Side-chain changes in a minibinder against ParE

The target was the plasmid stabilization system protein ParE from Mucilaginibacter.

Target sequence: MARSIKWSPRAKKRYQQVLDYLQENWGDRVVQKFIERTDKVLYTIAAYPYAYEASSEKIIRKAVIGKQNSVIYRIDNTSIYLLTFWDNRQDPKKLKY

Starting binder sequence: MRESPPEIFEEFLSEVRAFLDDNADKFSREERDELRRILREISREFRRGGSDLRGLGRLYRRVIRRAPDNPYFFYFLFLFRRFLRRLRRRRQ

Modelled complex:
Amino acid sequence: MARSIKWSPRAKKRYQQVLDYLQENWGDRVVQKFIERTDKVLYTIAAYPYAYEASSEKIIRKAVIGKQNSVIYRIDNTSIYLLTFWDNRQDPKKLKY
Amino acid sequence: MRESPPEIFEEFLSEVRAFLDDNADKFSREERDELRRILREISREFRRGGSDLRGLGRLYRRVIRRAPDNPYFFYFLFLFRRFLRRLRRRRQ
């Protein structure tokens, strides 16, 4: 049985910021396509939680969603917990979750 | 030439309706019910607030804090935020 997806408050806030950035630079159609891609990636994460690149901790994973955006998530027993959405161009040392 | 606040509000509702019609299968029944409830609250705050947008701002913050774990709901939130920005520009 696939794990359920849960979003942290930080993930919800960062996702909103990504959508705003995409709309400001590329318009509504790109925002809608990014949402579709996010949905597909989250489905894959729920089915194959360990398939994506591990961080230093095995249960913390990074899945690429778009050209410059990733989701960082933790694998729990019954759920996948989204920690944040991350701009891959940012300094990795600033990643907080 | 510039759109009035009621015209901005009606355009927001039209955008939300079009989005929901196009993506109905992406929302559970519970999520659709919650969206309807939120739209009623937005309508009430819009009518009550006049030129004061603080009520709508507080509602937005509550809605995002309680947003379901559904990426498509975040497009609704994007439309809501754009609606608020358009209303703010009218006041300036």

All structures and binding effects described here were computed, and would need confirmation by experiment.

The change R82->N, in helix 4 of the binder, was predicted to destabilize the complex greatly. The arginine had formed a salt bridge with target D28, whereas the shorter, neutral asparagine only grazed target D20 and Q23. The lost charge was a likely cause, although contacts with target K12 and Q16 were also lost elsewhere.

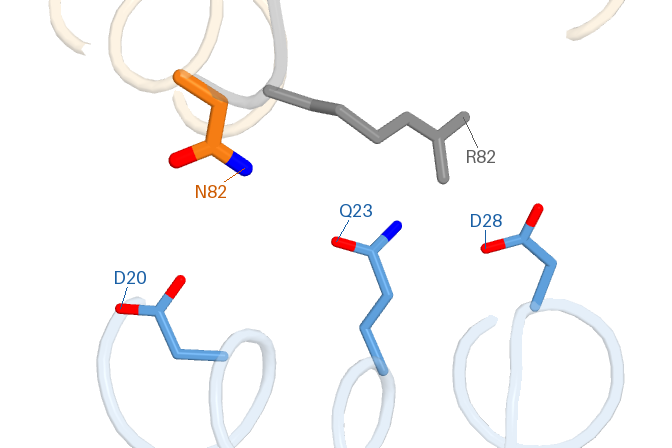
R82->N near target D20, Q23 and D28, with the old side chain in gray, the new one in orange and target residues in blue. Only one of the repeated predictions is pictured each time, with dashes for its possible hydrogen bonds; some don't hold up in repeat predictions, and the text doesn't count them.

With R66->V/F74->D/R81->Y, the binder was expected to bind far worse, and no reliable bound structure emerged. Binder F74 had rested against target W7, K12 and Y15, and R81 had paired with target D20, while R66 had no steady partner. Burying a carboxylate beside aromatic rings and removing a salt bridge could both have been costly.

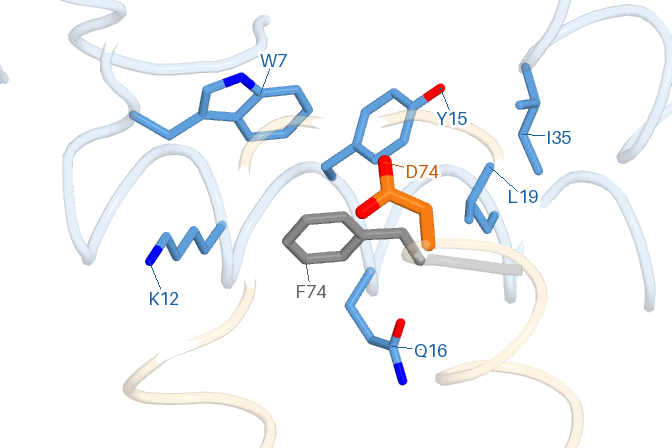
F74->D laid onto the parent's pose, among target W7, K12, Y15 and L19.

The F78->P variant was predicted to bind less strongly. Proline kept the phenylalanine's contact with target Q23 and added target L19, but hydrogen bonds to target Q16 and Q32 disappeared elsewhere. Lacking a backbone amide hydrogen, proline may have disturbed helix 4.

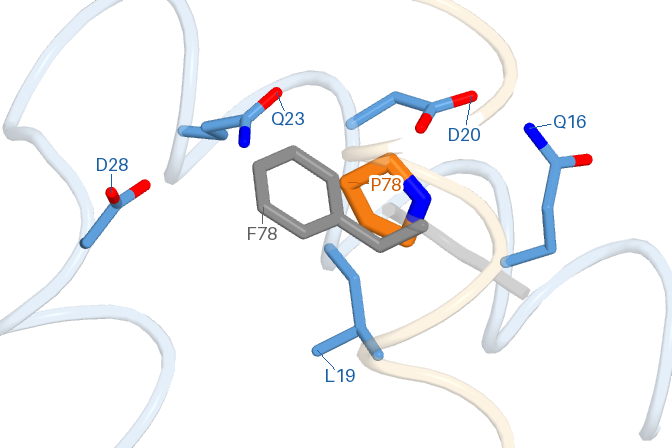
F78->P beside target Q16, L19 and Q23.

The computed outcome of P71->W/R81->T/R82->H was a much less stable complex with no dependable pose. Binder P71 had nestled against target W7, T38 and L42, where tryptophan may have been too bulky. The arginines that paired with target D20 and D28 were removed as well, so no single change could be blamed.

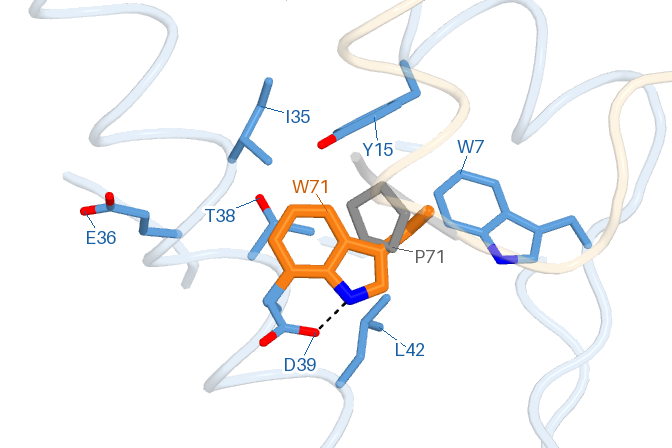
P71->W among target W7, Y15, T38 and L42.

As for Y72->H/Y75->K, predicted binding ended up far worse, and the binder could not be placed with confidence. Its Y72 had lain against target I35, E36 and D39, and its Y75 against target V31, Q32 and I35. A smaller polar ring and a charged amine were plausibly poor cover for the nonpolar part of this surface.

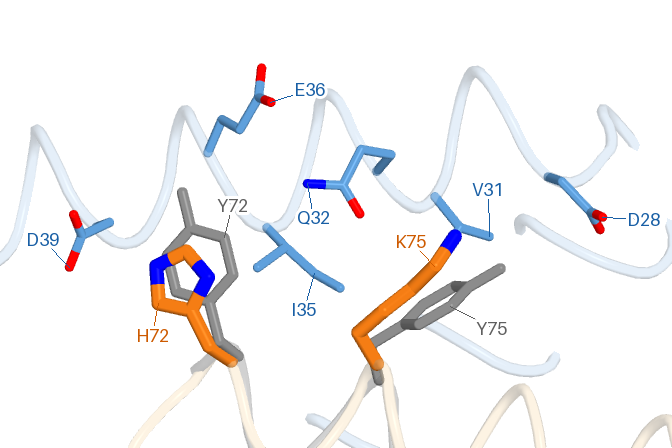
Y72->H/Y75->K facing target V31, Q32, I35 and D39.

The P71->W/Y75->Q/L77->Q variant was expected to bind much less strongly, and its position on the target was uncertain. Binder L77 had only brushed target Q16. Crowding at position 71 or a polar amide near target V31 and I35 therefore seemed the likelier cause.

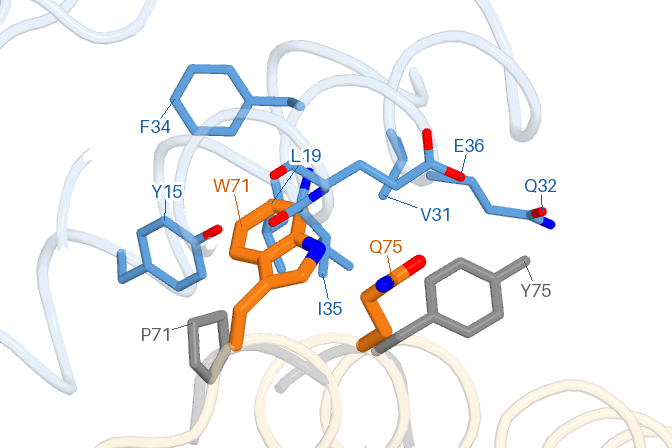
P71->W/Y75->Q laid onto the parent's pose, near target Y15, V31 and I35.

On its own, R81->H destabilized the modelled complex. Arginine had supplied both a hydrogen bond to target Q16 and a salt bridge to target D20, while histidine offered only a hydrogen bond to D20. This suggested that the site benefited from reach and positive charge, which the shorter, mostly neutral histidine lacked.

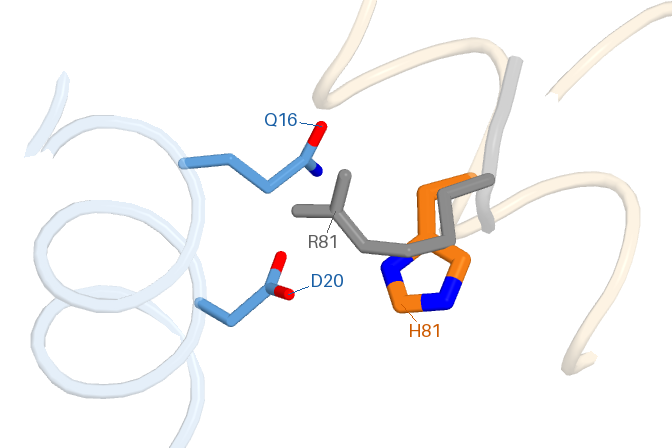
R81->H beside target Q16 and D20.

With A67->L/F74->Q/F78->N, the binder was predicted to bind worse. Its loop residue 67 lost a backbone hydrogen bond to target K12, and Q74 stayed against target W7 and Y15 but no longer met K12. Binder N78 formed hydrogen bonds to target Q16 and D20, yet the new polar contacts apparently did not repay the losses, perhaps because amides must shed water to make them.

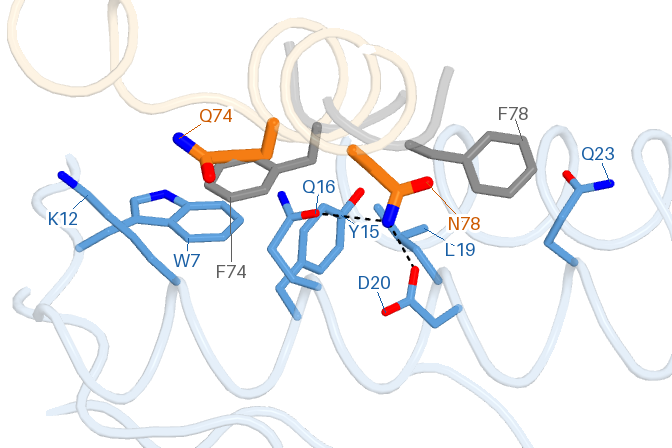
F74->Q/F78->N near target W7, Y15, Q16 and D20.

The D69->W/Y72->L/F74->M variant was computed to bind far less strongly and gave no trustworthy pose. Binder D69 had tied its loop to the target through a hydrogen bond to the W7 backbone and a salt bridge with K12. Tryptophan could not replace that carboxylate chemistry, although the aromatic rings lost from helix 4 may also have mattered.

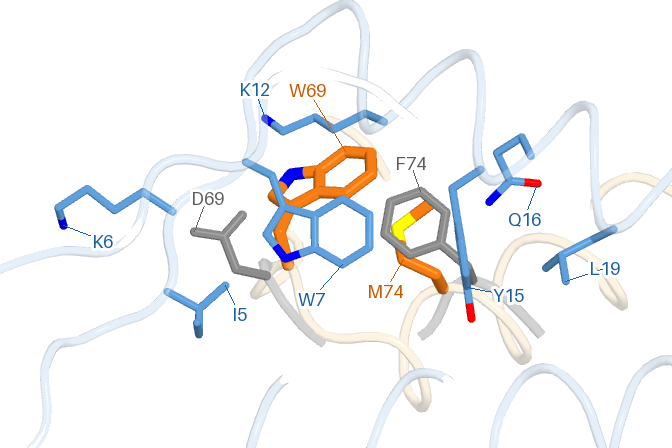
D69->W/F74->M near target K6, W7, K12 and Y15.

The predicted outcome of L13->K/I64->L/L77->I was a more stable complex. In helix 3 of the binder, residue 64 moved its contact from target Q16 to the long side chain of target K12, while I77 settled against Q16, which L77 had scarcely reached. Binder residue 13 had no steady target contact in either form. A better nonpolar fit may have outweighed the hydrogen bonds and salt bridge lost elsewhere, but the changes were not tested separately. This design replaced the starting binder as the parent sequence.

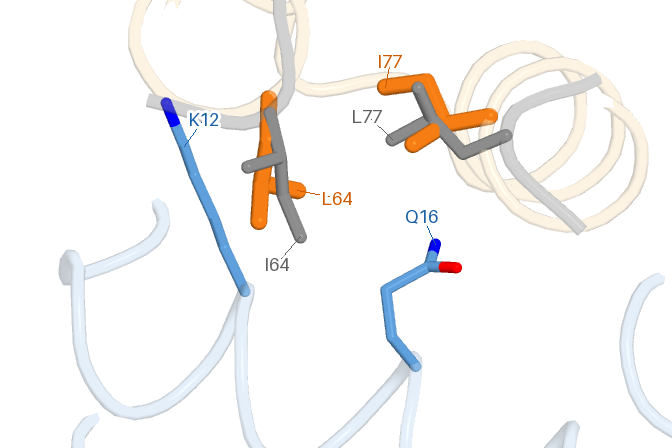
I64->L/L77->I beside target K12 and Q16.

As for R81->Y/R82->G, the binder ended up with far worse predicted binding than the new parent sequence. Tyrosine leaned on target D20 without pairing with its charge, and glycine left target D28 without its former partner. The loss of both salt bridges offered an explanation, and glycine may also have loosened the helix.

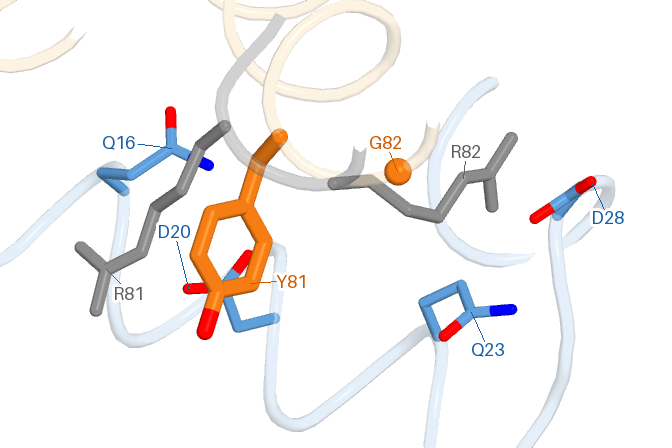
R81->Y/R82->G near target D20, Q23 and D28.

The F74->L/R85->K variant was predicted to bind more strongly. Leucine preserved the contacts with target W7, K12 and Y15 and the backbone hydrogen bond to target Q16, so an aromatic ring appeared unnecessary there. Binder K85 kept the arginine's salt bridge to target D20 and also reached target E24, while binder D69 regained its pairing with target K12. Either change could have produced the gain, and both entered the parent sequence.

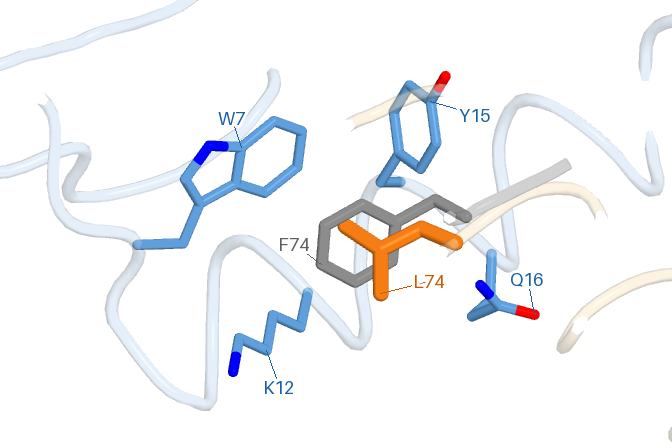
F74->L among target W7, K12, Y15 and Q16.

The change R82->K left the computed stability of the complex about the same. In this parent sequence, R82 lay against target Q23 and hydrogen-bonded to it, whereas lysine made only glancing contact. Set beside the earlier asparagine result, this suggested that positive charge mattered more than that particular bond. The parent sequence kept its arginine.

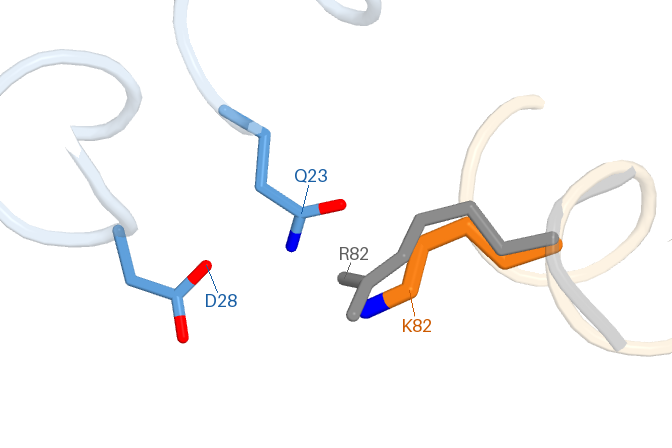
R82->K near target Q23 and D28.

With L74->Q, the binder was expected to bind worse. Glutamine retained the contacts with target W7 and Y15 and the backbone hydrogen bond to target Q16, but lost touch with target K12. As an isolated change, it implied that this largely aromatic site preferred a nonpolar side chain to an amide of similar size.

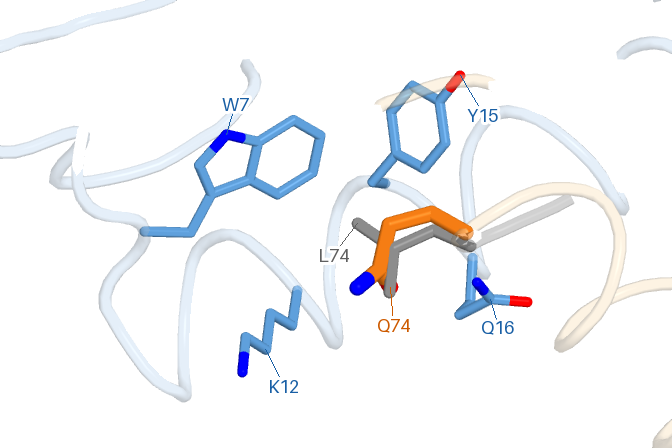
L74->Q among target W7, K12, Y15 and Q16.

The Y72->N/F78->M variant was predicted to bind much less strongly. Asparagine exchanged the tyrosine's packing against target I35 and D39 for a hydrogen bond to D39. Methionine still covered target L19, D20 and Q23, but the backbone hydrogen bond to target Q16 was gone. Broad, rigid rings probably suited these surfaces better, though their separate contributions remained unknown.

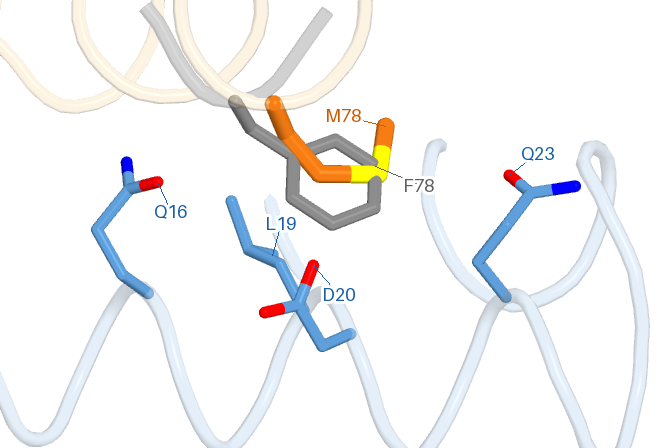
F78->M beside target Q16, L19, D20 and Q23.

The modelled outcome of D69->V/P71->L/L74->H was a greatly destabilized complex. Valine gave up the salt bridge to target K12 and the contact with target K6, and histidine no longer met target W7. Binder L71 extended to target T38 and L42 but lacked the proline's backbone hydrogen bond to target Y15. Its wider contact apparently could not make up for the interactions lost.

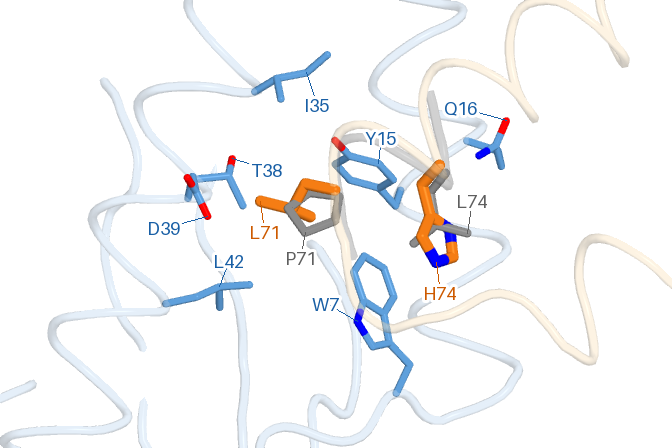
P71->L/L74->H near target W7, Y15, T38 and L42.

As for P71->K/F78->M, predicted binding was far worse, with no credible bound arrangement. Lysine brought a long, charged chain to the place where the compact proline had met target W7 and Y15, a probable mismatch despite the nearby target D39. The simultaneous loss of the binder's F78 ring prevented a firm attribution.

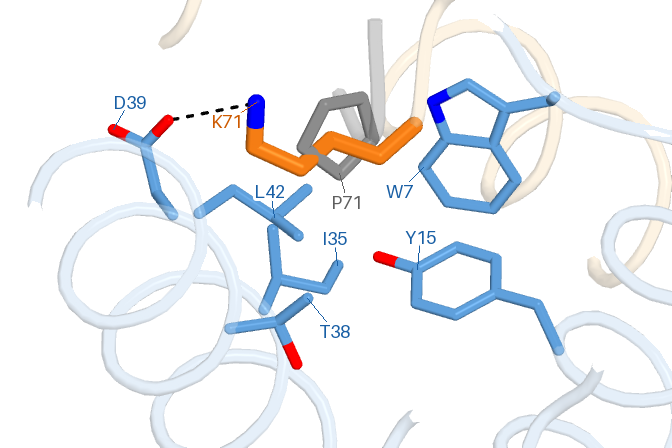
P71->K among target W7, Y15, D39 and L42.

The Y75->G variant was predicted to bind more strongly. Tyrosine had rested on target V31 and I35, whereas glycine hardly reached target Y15, L19 and I35. The new contacts arose elsewhere: in helix 1 of the binder, F19 met target I35 and N23 hydrogen-bonded to target Q32, while binder Y60 regained its hydrogen bond to target Q16. Removing the bulky ring may have let helix 1 approach the target, room that the lysine and glutamine tried earlier would not have offered. The change was carried into the parent sequence.

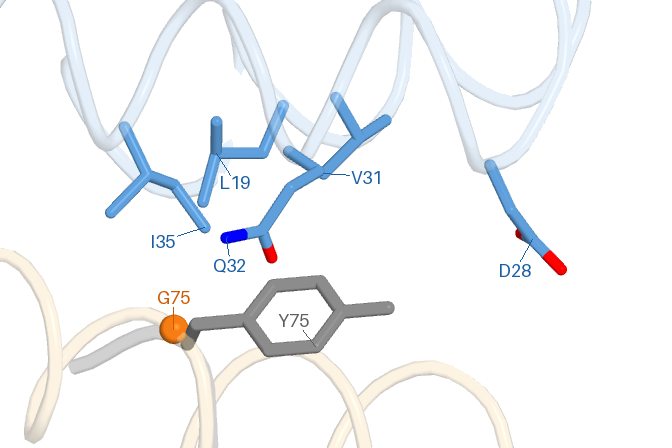
Y75->G near target L19, V31, Q32 and I35.

The loop changes A67->E/D69->E/N70->Q greatly destabilized the predicted complex. Binder residue 67 lost its backbone hydrogen bond to target K12, and residue 70 remained at the fringe of target W7. Although E69 kept the negative charge, it lost both the salt bridge to target K12 and the hydrogen bond to the target W7 backbone. The loop thus seemed to depend on exact geometry, which any of the longer side chains could have upset.

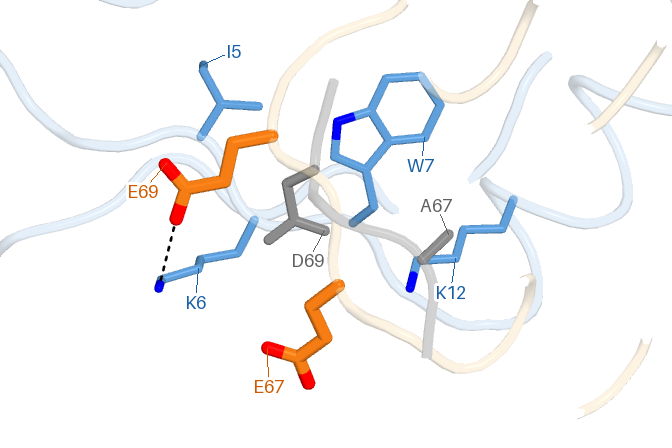
A67->E/D69->E near target I5, K6, W7 and K12.

The best design overall carried L13->K/I64->L/F74->L/Y75->G/L77->I/R85->K. It was predicted to bind far better than the starting binder, with a confidently modelled interface.

Final binder sequence: MRESPPEIFEEFKSEVRAFLDDNADKFSREERDELRRILREISREFRRGGSDLRGLGRLYRRVLRRAPDNPYFLGFIFLFRRFLKRLRRRRQ

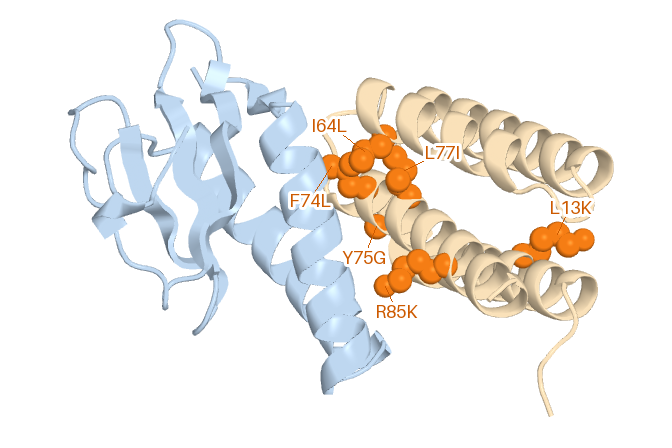
The whole final complex, with the target in pale blue, the binder in pale orange and side chains that differ from the start as orange spheres.

The predictions favored an interface carried by helix 4 of the binder and the loop before it. A compact P71 and a nonpolar L74 sat against target W7 and Y15, flanked by aromatic Y72 over target I35 and D39 and aromatic F78 over target L19 and Q23. Long, positive side chains at binder positions 81, 82 and 85 matched the acidic target residues D20, E24 and D28. In the loop, small A67 and short, acidic D69 held target K12, with D69 also bonding to the target W7 backbone. Nonpolar L64 covered target K12 and Q16, and glycine at position 75 appeared to make room for helix 1.

The predictions disfavored removing positive charge at binder position 81 or 82, a polar residue at 74 and proline at 78. Designs that enlarged residue 71, replaced the rings at 72 or 78, or lengthened the loop side chains also fared poorly, although that evidence came mostly from combined changes.